# Mutating a minibinder against a Chitinophaga GrpB domain

The target is a GrpB domain from Chitinophaga, a predicted nucleotidyltransferase of the UPF0157 family.

Target sequence: MHTSPHENSWPVWATEPIVVVDHDPSWAAQAMEEIHFLQPLLSPFGNSGIWHIGSTAVQGLCAKPVLDLVAPIASLNSASVITRILSPYHWHYVPYELDQRPWRRFYIKVQQNKRIAHLHLVLPGEARWHEQLRFRDILQDNAYVRQAYAALKSMLAEEYRHDLDAYAAAKSDFIRKTLKDY

Starting binder: IVELIESFLNEDQEILFEEYYDEIMEALAERFGIDEDSEFDDAEELREMFDDAVKVVAKKWRKKFGSDD

The predicted pose of the binder on its target:
Amino acid sequence: MHTSPHENSWPVWATEPIVVVDHDPSWAAQAMEEIHFLQPLLSPFGNSGIWHIGSTAVQGLCAKPVLDLVAPIASLNSASVITRILSPYHWHYVPYELDQRPWRRFYIKVQQNKRIAHLHLVLPGEARWHEQLRFRDILQDNAYVRQAYAALKSMLAEEYRHDLDAYAAAKSDFIRKTLKDY
Amino acid sequence: IVELIESFLNEDQEILFEEYYDEIMEALAERFGIDEDSEFDDAEELREMFDDAVKVVAKKWRKKFGSDD
């Protein structure tokens, strides 16, 4: 049963331009509320904690106004069951063919046709989420690094307004160097 | 054509096809000249076309939906 919607049927939240805004102090509380909501839903799958990561987790740092949450779980094969549990709460699963990251399962929470949060399901031993936590902590502790990253992000948001993949890729050298140097 | 596509999808692809139907059908039309009213008897040929269309959609998706790691 399929309808043929009007042209350009990409969801509105799918076509949002990259916008970097001044830090919103309420992001920490928003992340905490979402984490508390998600924990009982994910605990049957081996989750023992959920962490706020990314630029919205760093006080004073400008960011896209989208929370990033990471949650280790016992098996990524639970994604089909987890998707069913989370979908009533507006968490959209991003299929593997689109996300292309075998080390995670990825969900986007949508509210009022805007993406407001990302959920990264990972295995506990996955080095990439430990690096995300460490990068966050470096930015929290080092104003110079934080300011350099903010300037880079603002420049890249203008250059790659409609190409989130390129935006993320262009930041990778900065992130890698920061993790190496600190 | 839709019923035949649905017959060969795995769980992940079912979500993909449901959520990105218009984009996939647009790619099929652009690349192979087929639409939802087209008739096919060969599921393997259609699967190959579907896989190719999904690659096109995935490239567009990564440009629009990339996230900070």

All structures here are computer models, and every effect on binding is predicted from them rather than measured.

## Candidate 1: F17S/R62A/K64M

Judged against the running best, the starting binder, F17S/R62A/K64M confers diminished predicted binding. The mutant cannot be placed reliably on the target. Originally, binder R62 lies against target D165 and hydrogen-bonds to it backbone to backbone, while K64 rests on target W10. F17 has no lasting contact, though losing its ring could loosen the binder's fold.

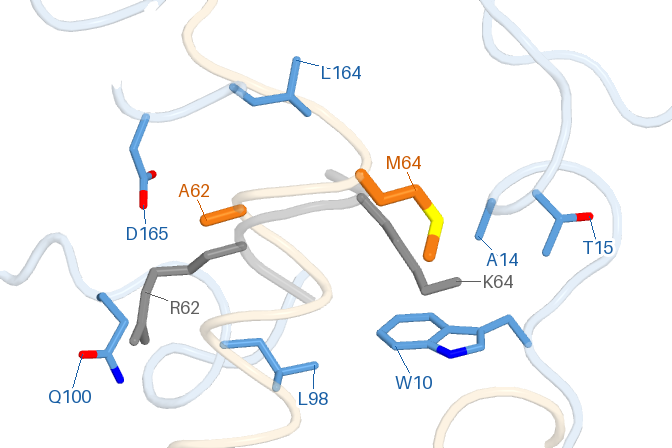
K64M and R62A near target W10, L164 and D165, with old side chains gray, new ones orange and target residues blue. Only one of the repeated predictions is pictured each time, with dashes for its possible hydrogen bonds; only those that persist from model to model count as bonds in the text.

## Candidate 2: E11N/Y21T/V57I

My guess from the modelling is that E11N/Y21T/V57I weakens binding. No convincing pose emerges, and the old contacts hardly explain why: binder E11 only grazes target S80, V57 brushes target W10 and L98, and Y21 has no stable partner.

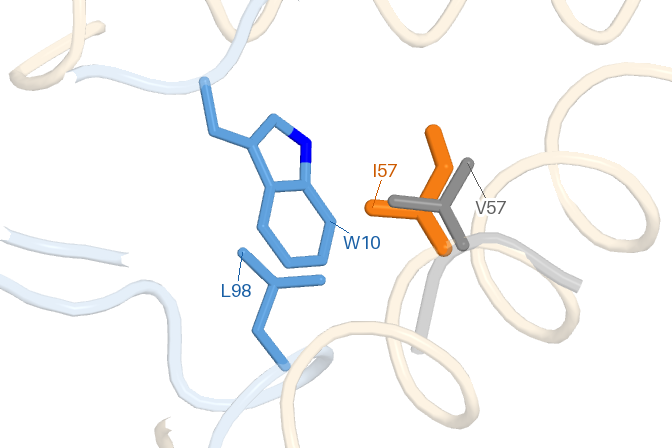
V57I beside target W10 and L98.

## Candidate 3: E3D/D12E/F65I

With E3D/D12E/F65I, predicted affinity will probably stay put. Binder E12 preserves the hydrogen bonds that D12 makes to target Y93 and the Y96 backbone. F65 lies against target W10, W13, A14 and R115, whereas I65 moves to the hydrophobic V94 and F106, perhaps an even trade. Binder position 3 stays off the interface. The starting binder remains the running best.

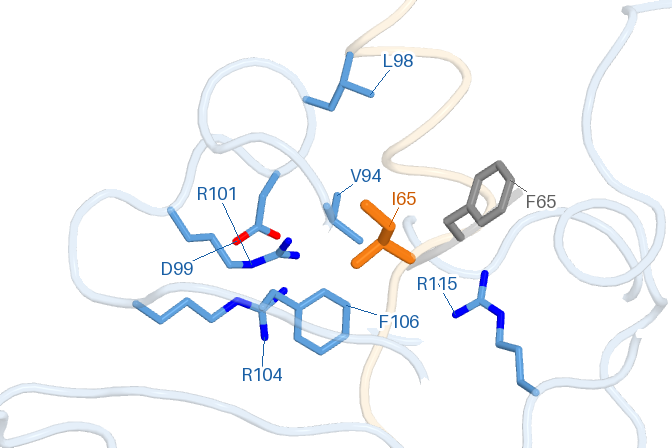
F65I with target V94, L98, F106 and R115.

## Candidate 4: D22K/F65I/D69N

Under D22K/F65I/D69N, the predicted strength of the interaction is essentially undisturbed, although the pose shifts. Binder I65 again finds target V94 and F106, now with L98. N69 loses the backbone hydrogen bond that D69 makes to target Q132, and binder position 22 stays peripheral. Nothing is carried forward.

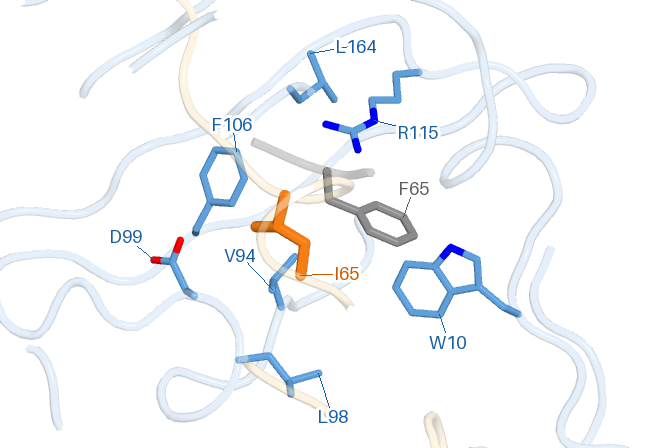
F65I among target W10, V94, L98 and F106.

## Candidate 5: L16I/Y20D/K60L

Honestly, the L16I/Y20D/K60L mutant looks like a step backward in the predictions. Its placement is uncertain. Before mutation, binder L16 sits against target P95, E97 and L98, Y20 covers W10 and L98, and K60 also meets W10. Replacing a ring with a charged aspartate beside this greasy surface is a plausible cost, but the mutations are not separated.

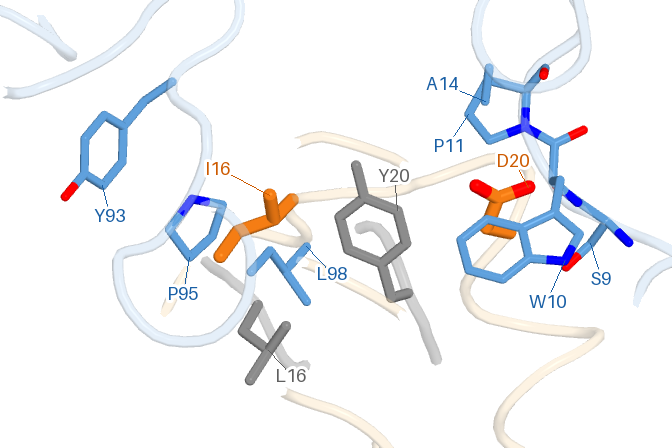
L16I and Y20D laid onto the earlier pose, near target W10, P95 and L98.

## Candidate 6: D12A/I15L/D68Y

Relative to the running best, D12A/I15L/D68Y confers diminished computed binding, with no dependable pose. Alanine cannot make the side-chain hydrogen bonds of binder D12, and I15L reshapes a contact with target Y93. Tyrosine removes the like-charge pairing of binder D68 with target D68, but also forfeits its salt bridge to target K171.

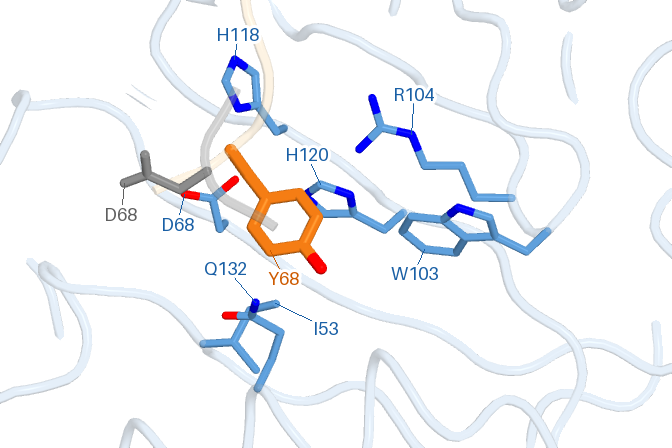
Binder D68Y near target D68, R104, H118 and H120.

## Candidate 7: E6S/D22N/D69E

My guess from the models is that E6S/D22N/D69E leaves binding about unchanged. Binder position 6 has no regular partner, and 22 only skims the target's N-terminal stretch. E69 gives up the backbone hydrogen bond to target Q132, which appears dispensable. The starting binder stays.

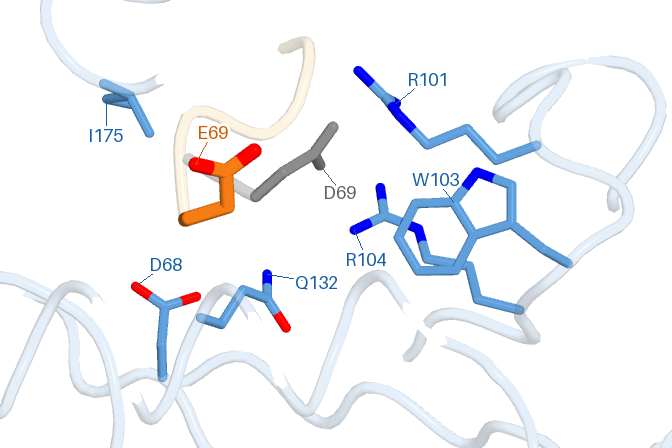
D69E near target D68, R104 and Q132.

## Candidate 8: E11F

With E11F, predicted affinity increases greatly. Where binder E11 only grazes target S80, F11 settles against S80, T83 and Y93. An aromatic ring can bury this surface without the cost of stripping water from a charge, which probably explains the gain. Elsewhere, binder R62 gains a hydrogen bond to the target D99 backbone, though it also nears the like-charged R101. This design becomes the running best.

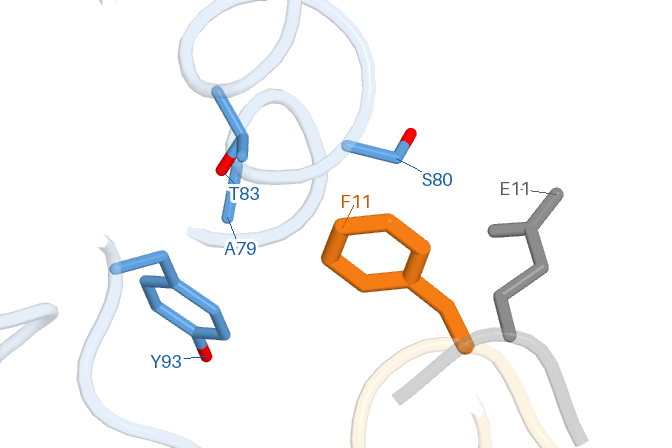
E11F with target A79, S80, T83 and Y93.

## Candidate 9: D12V/K63N/D68W

Due to D12V/K63N/D68W, the predicted interaction is severely undermined. The binder no longer has a trustworthy placement. Valine cannot reproduce binder D12's hydrogen bonds, asparagine shortens the K63 side chain that lies along target D163, and tryptophan adds bulk at the lightly engaged binder position 68. Any of these could contribute.

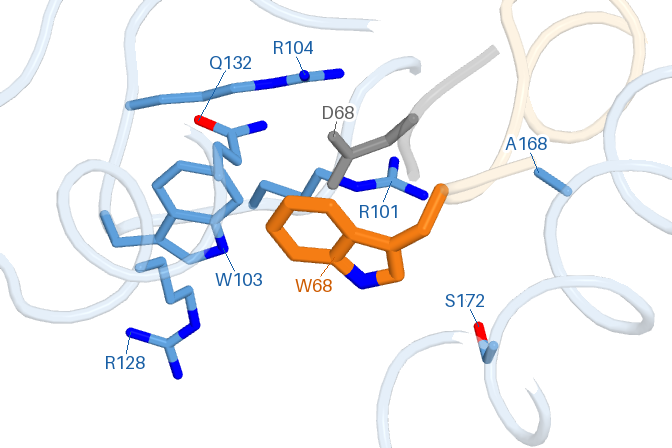
Binder D68W laid onto the earlier pose, near target W103, R104 and A168.

## Candidate 10: D12H

The D12H mutant honestly looks like a long step backward in predicted binding. This mutation alone leaves the pose unresolved. Binder D12 hydrogen-bonds to target Y93 and the Y96 backbone while nestling against P95. Since glutamate is tolerated in candidate 3, the site seems to need a carboxylate, despite the nearby negative charge of target E97.

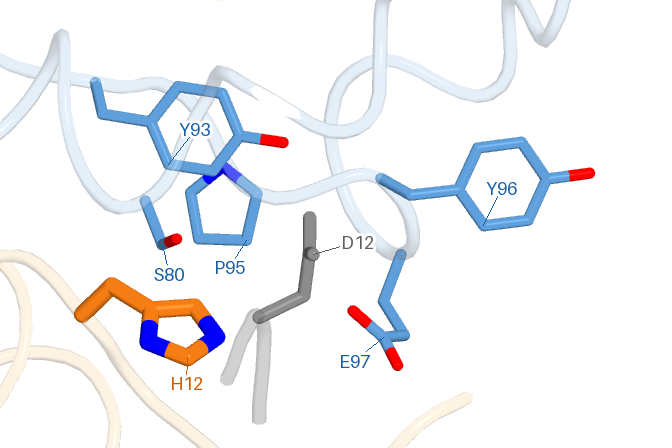
D12H laid onto the earlier pose, beside target Y93, P95, Y96 and E97.

## Candidate 11: Q13L/L16M/D22S

Judged against the running best, Q13L/L16M/D22S confers sharply diminished predicted binding, and no clear pose remains. Binder Q13's hydrogen bond to target E97 also disappears in candidate 7 without evident cost, and D22 is peripheral. Suspicion therefore falls on L16M, which may fit target P95 and L98 less well, although it is not tested alone.

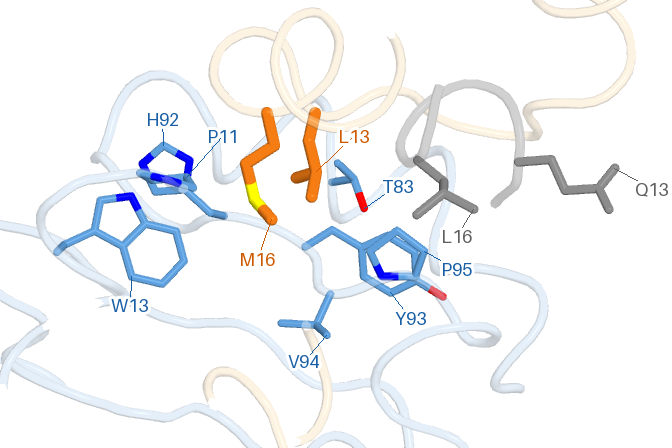
L16M and Q13L laid onto the earlier pose, near target Y93, V94 and P95.

## Candidate 12: F65L

My reading of the prediction is that F65L weakens binding greatly. Binder F65 rests against target A14 and R115, but L65 only brushes them, along with W13 and L164. Binder E23 and V57 also lose contact with target W10. Leucine seems neither to fill the ring's place nor to reach the V94/F106 patch that isoleucine finds, so shape appears to matter as well as hydrophobicity.

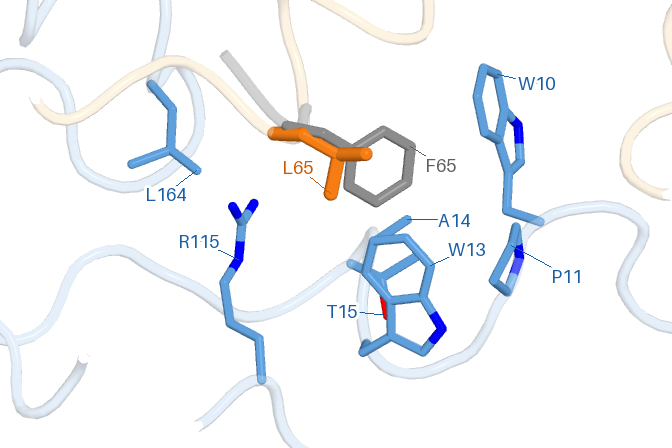
F65L near target W13, A14, R115 and L164.

## Candidate 13: Y21F

With Y21F, computed affinity will probably hold steady. Neither ring keeps a contact with the target, so the hydroxyl seems to contribute little. Binder S67 gains a backbone hydrogen bond to target R101 without evident benefit. The E11F design remains the running best.

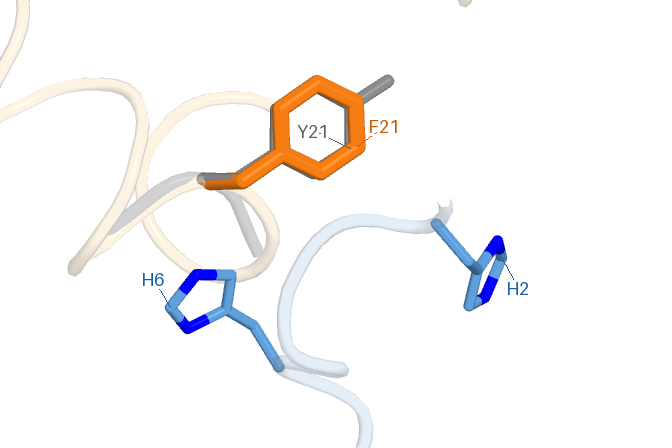
Y21F with target H2 and H6.

## Candidate 14: Y20F/K64Y/F65I

Due to Y20F/K64Y/F65I, the modelled interaction is reinforced. Binder F20 keeps target W10 and L98 covered. Y64 leaves K64's contact with W10 to lie against target A14 and T15, while I65 moves onto V94, L98 and F106. Both hydrogen-bond to target R115 through their backbones.

F65I brings no net gain in candidates 3 and 4, so it may help here because Y64 covers the A14 surface it vacates. That is an inference, as no variant isolates the mutations. All three enter the running best.

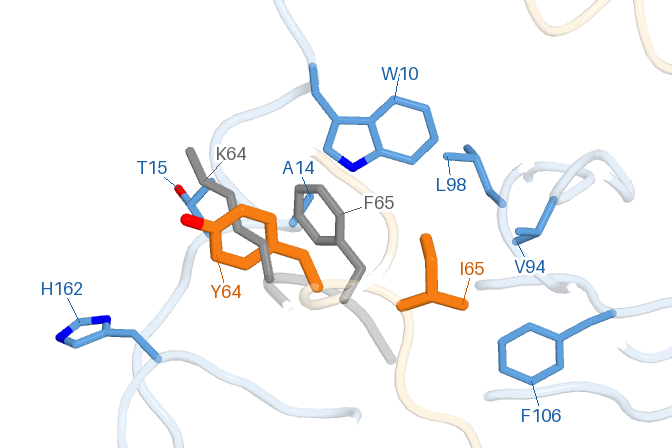
F65I and K64Y with target A14, T15, V94, L98 and F106.

## Candidate 15: Y21F

In this new background, the Y21F mutant honestly looks like a wash for predicted binding. Binder Y21 only grazes target M1, and F21 has no lasting contact, so little is at stake. The mutation is not kept.

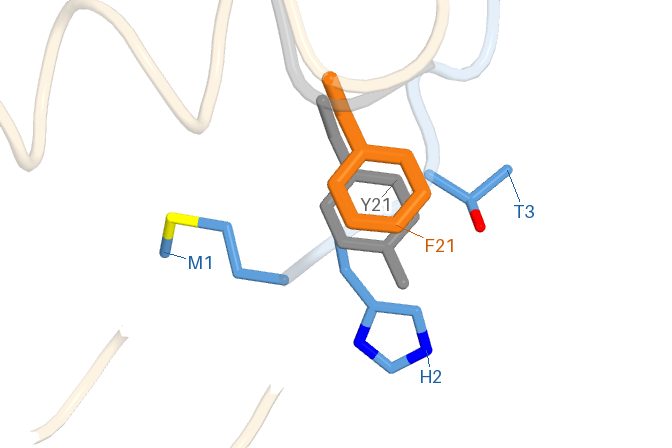
Y21F with target M1, H2 and T3.

## Candidate 16: L16I/Y21L/R62E

Compared with the running best, L16I/Y21L/R62E confers much weaker predicted binding, with no reliable placement. Binder R62 now hydrogen-bonds to the target E97 backbone and lies against L98 and Q100, so glutamate would bring negative charge to an already acidic stretch. L16I may also disturb the fit against target P95, while binder position 21 has little contact to lose.

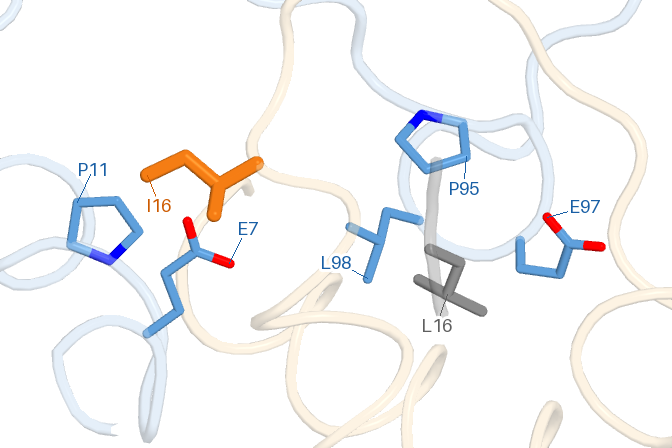
L16I laid onto the earlier pose, near target P95, E97 and L98.

## Candidate 17: D12Y/L16F/D69P

My guess from the computation is that D12Y/L16F/D69P weakens binding drastically. The pose is undefined. Large rings replace binder D12 and L16, possibly crowding target P95, and the carboxylate at 12 is lost. Proline also removes the charge of binder D69, which in the running best forms salt bridges with target K153 and K171.

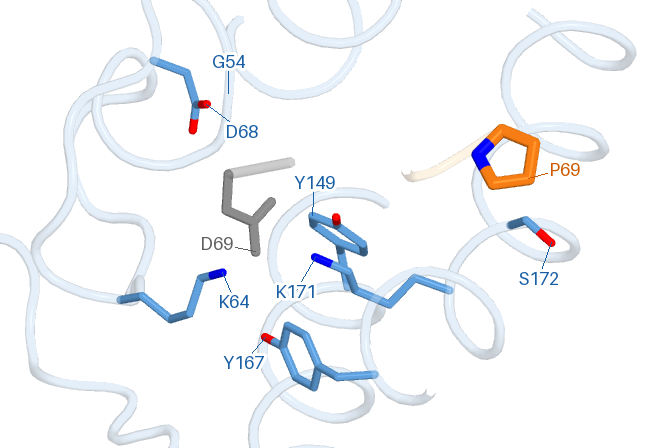
D69P laid onto the earlier pose, near target G54, Y149 and K171.

## Candidate 18: E6K/Y21F/K55E

With E6K/Y21F/K55E, predicted affinity increases. None of the new residues holds a contact with the target, so the contacts do not explain the gain. Y21F alone is neutral, which hints that the relocated charges act indirectly, perhaps on the binder's own helices. All three mutations are kept.

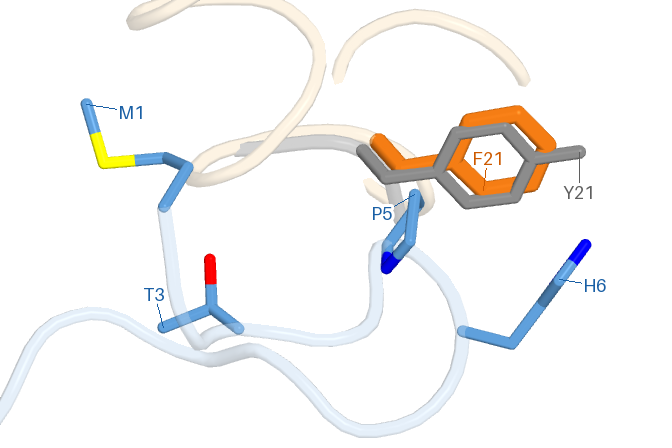
Y21F with target M1, T3, P5 and H6.

## The best design and what the predictions favor

Candidate 18 is the best overall, carrying E6K/E11F/Y20F/Y21F/K55E/K64Y/F65I. Its interface is modelled with confidence, and its predicted binding is far better than the starting binder's.

Final binder: IVELIKSFLNFDQEILFEEFFDEIMEALAERFGIDEDSEFDDAEELREMFDDAVEVVAKKWRKYIGSDD

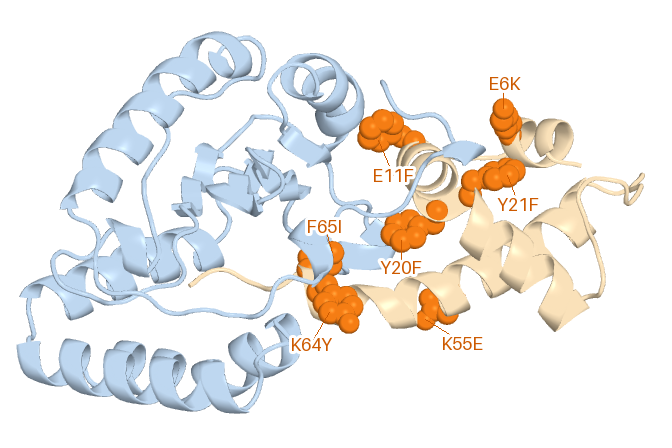
The final complex, with the target pale blue, the binder pale orange and side chains that differ from the start as orange spheres.

Along the binder's second helix, the predictions favor phenylalanine at 11, against target S80, T83 and Y93, and a carboxylate at 12, hydrogen-bonding to target Y93 and the Y96 backbone. They also favor leucine at 16, against target P95, and an aromatic ring at 20, over target W10 and L98. The evidence is most direct for 11 and 12, since 16 and 20 are only changed alongside other positions.

At the end of the third helix, they favor tyrosine at 64, against target A14 and T15, paired with isoleucine at 65, against V94, L98 and F106. Binder W61, never mutated, lies against target W10, while R62 and K63 meet the acidic stretches around target E97 and D163.

The predictions argue most clearly against histidine at binder position 12 and leucine at 65. Any other loss of the carboxylate at 12, replacement of L16 or R62, aspartate at 20 or a bulky ring at 68 also looks risky, though these appear only in combined mutants.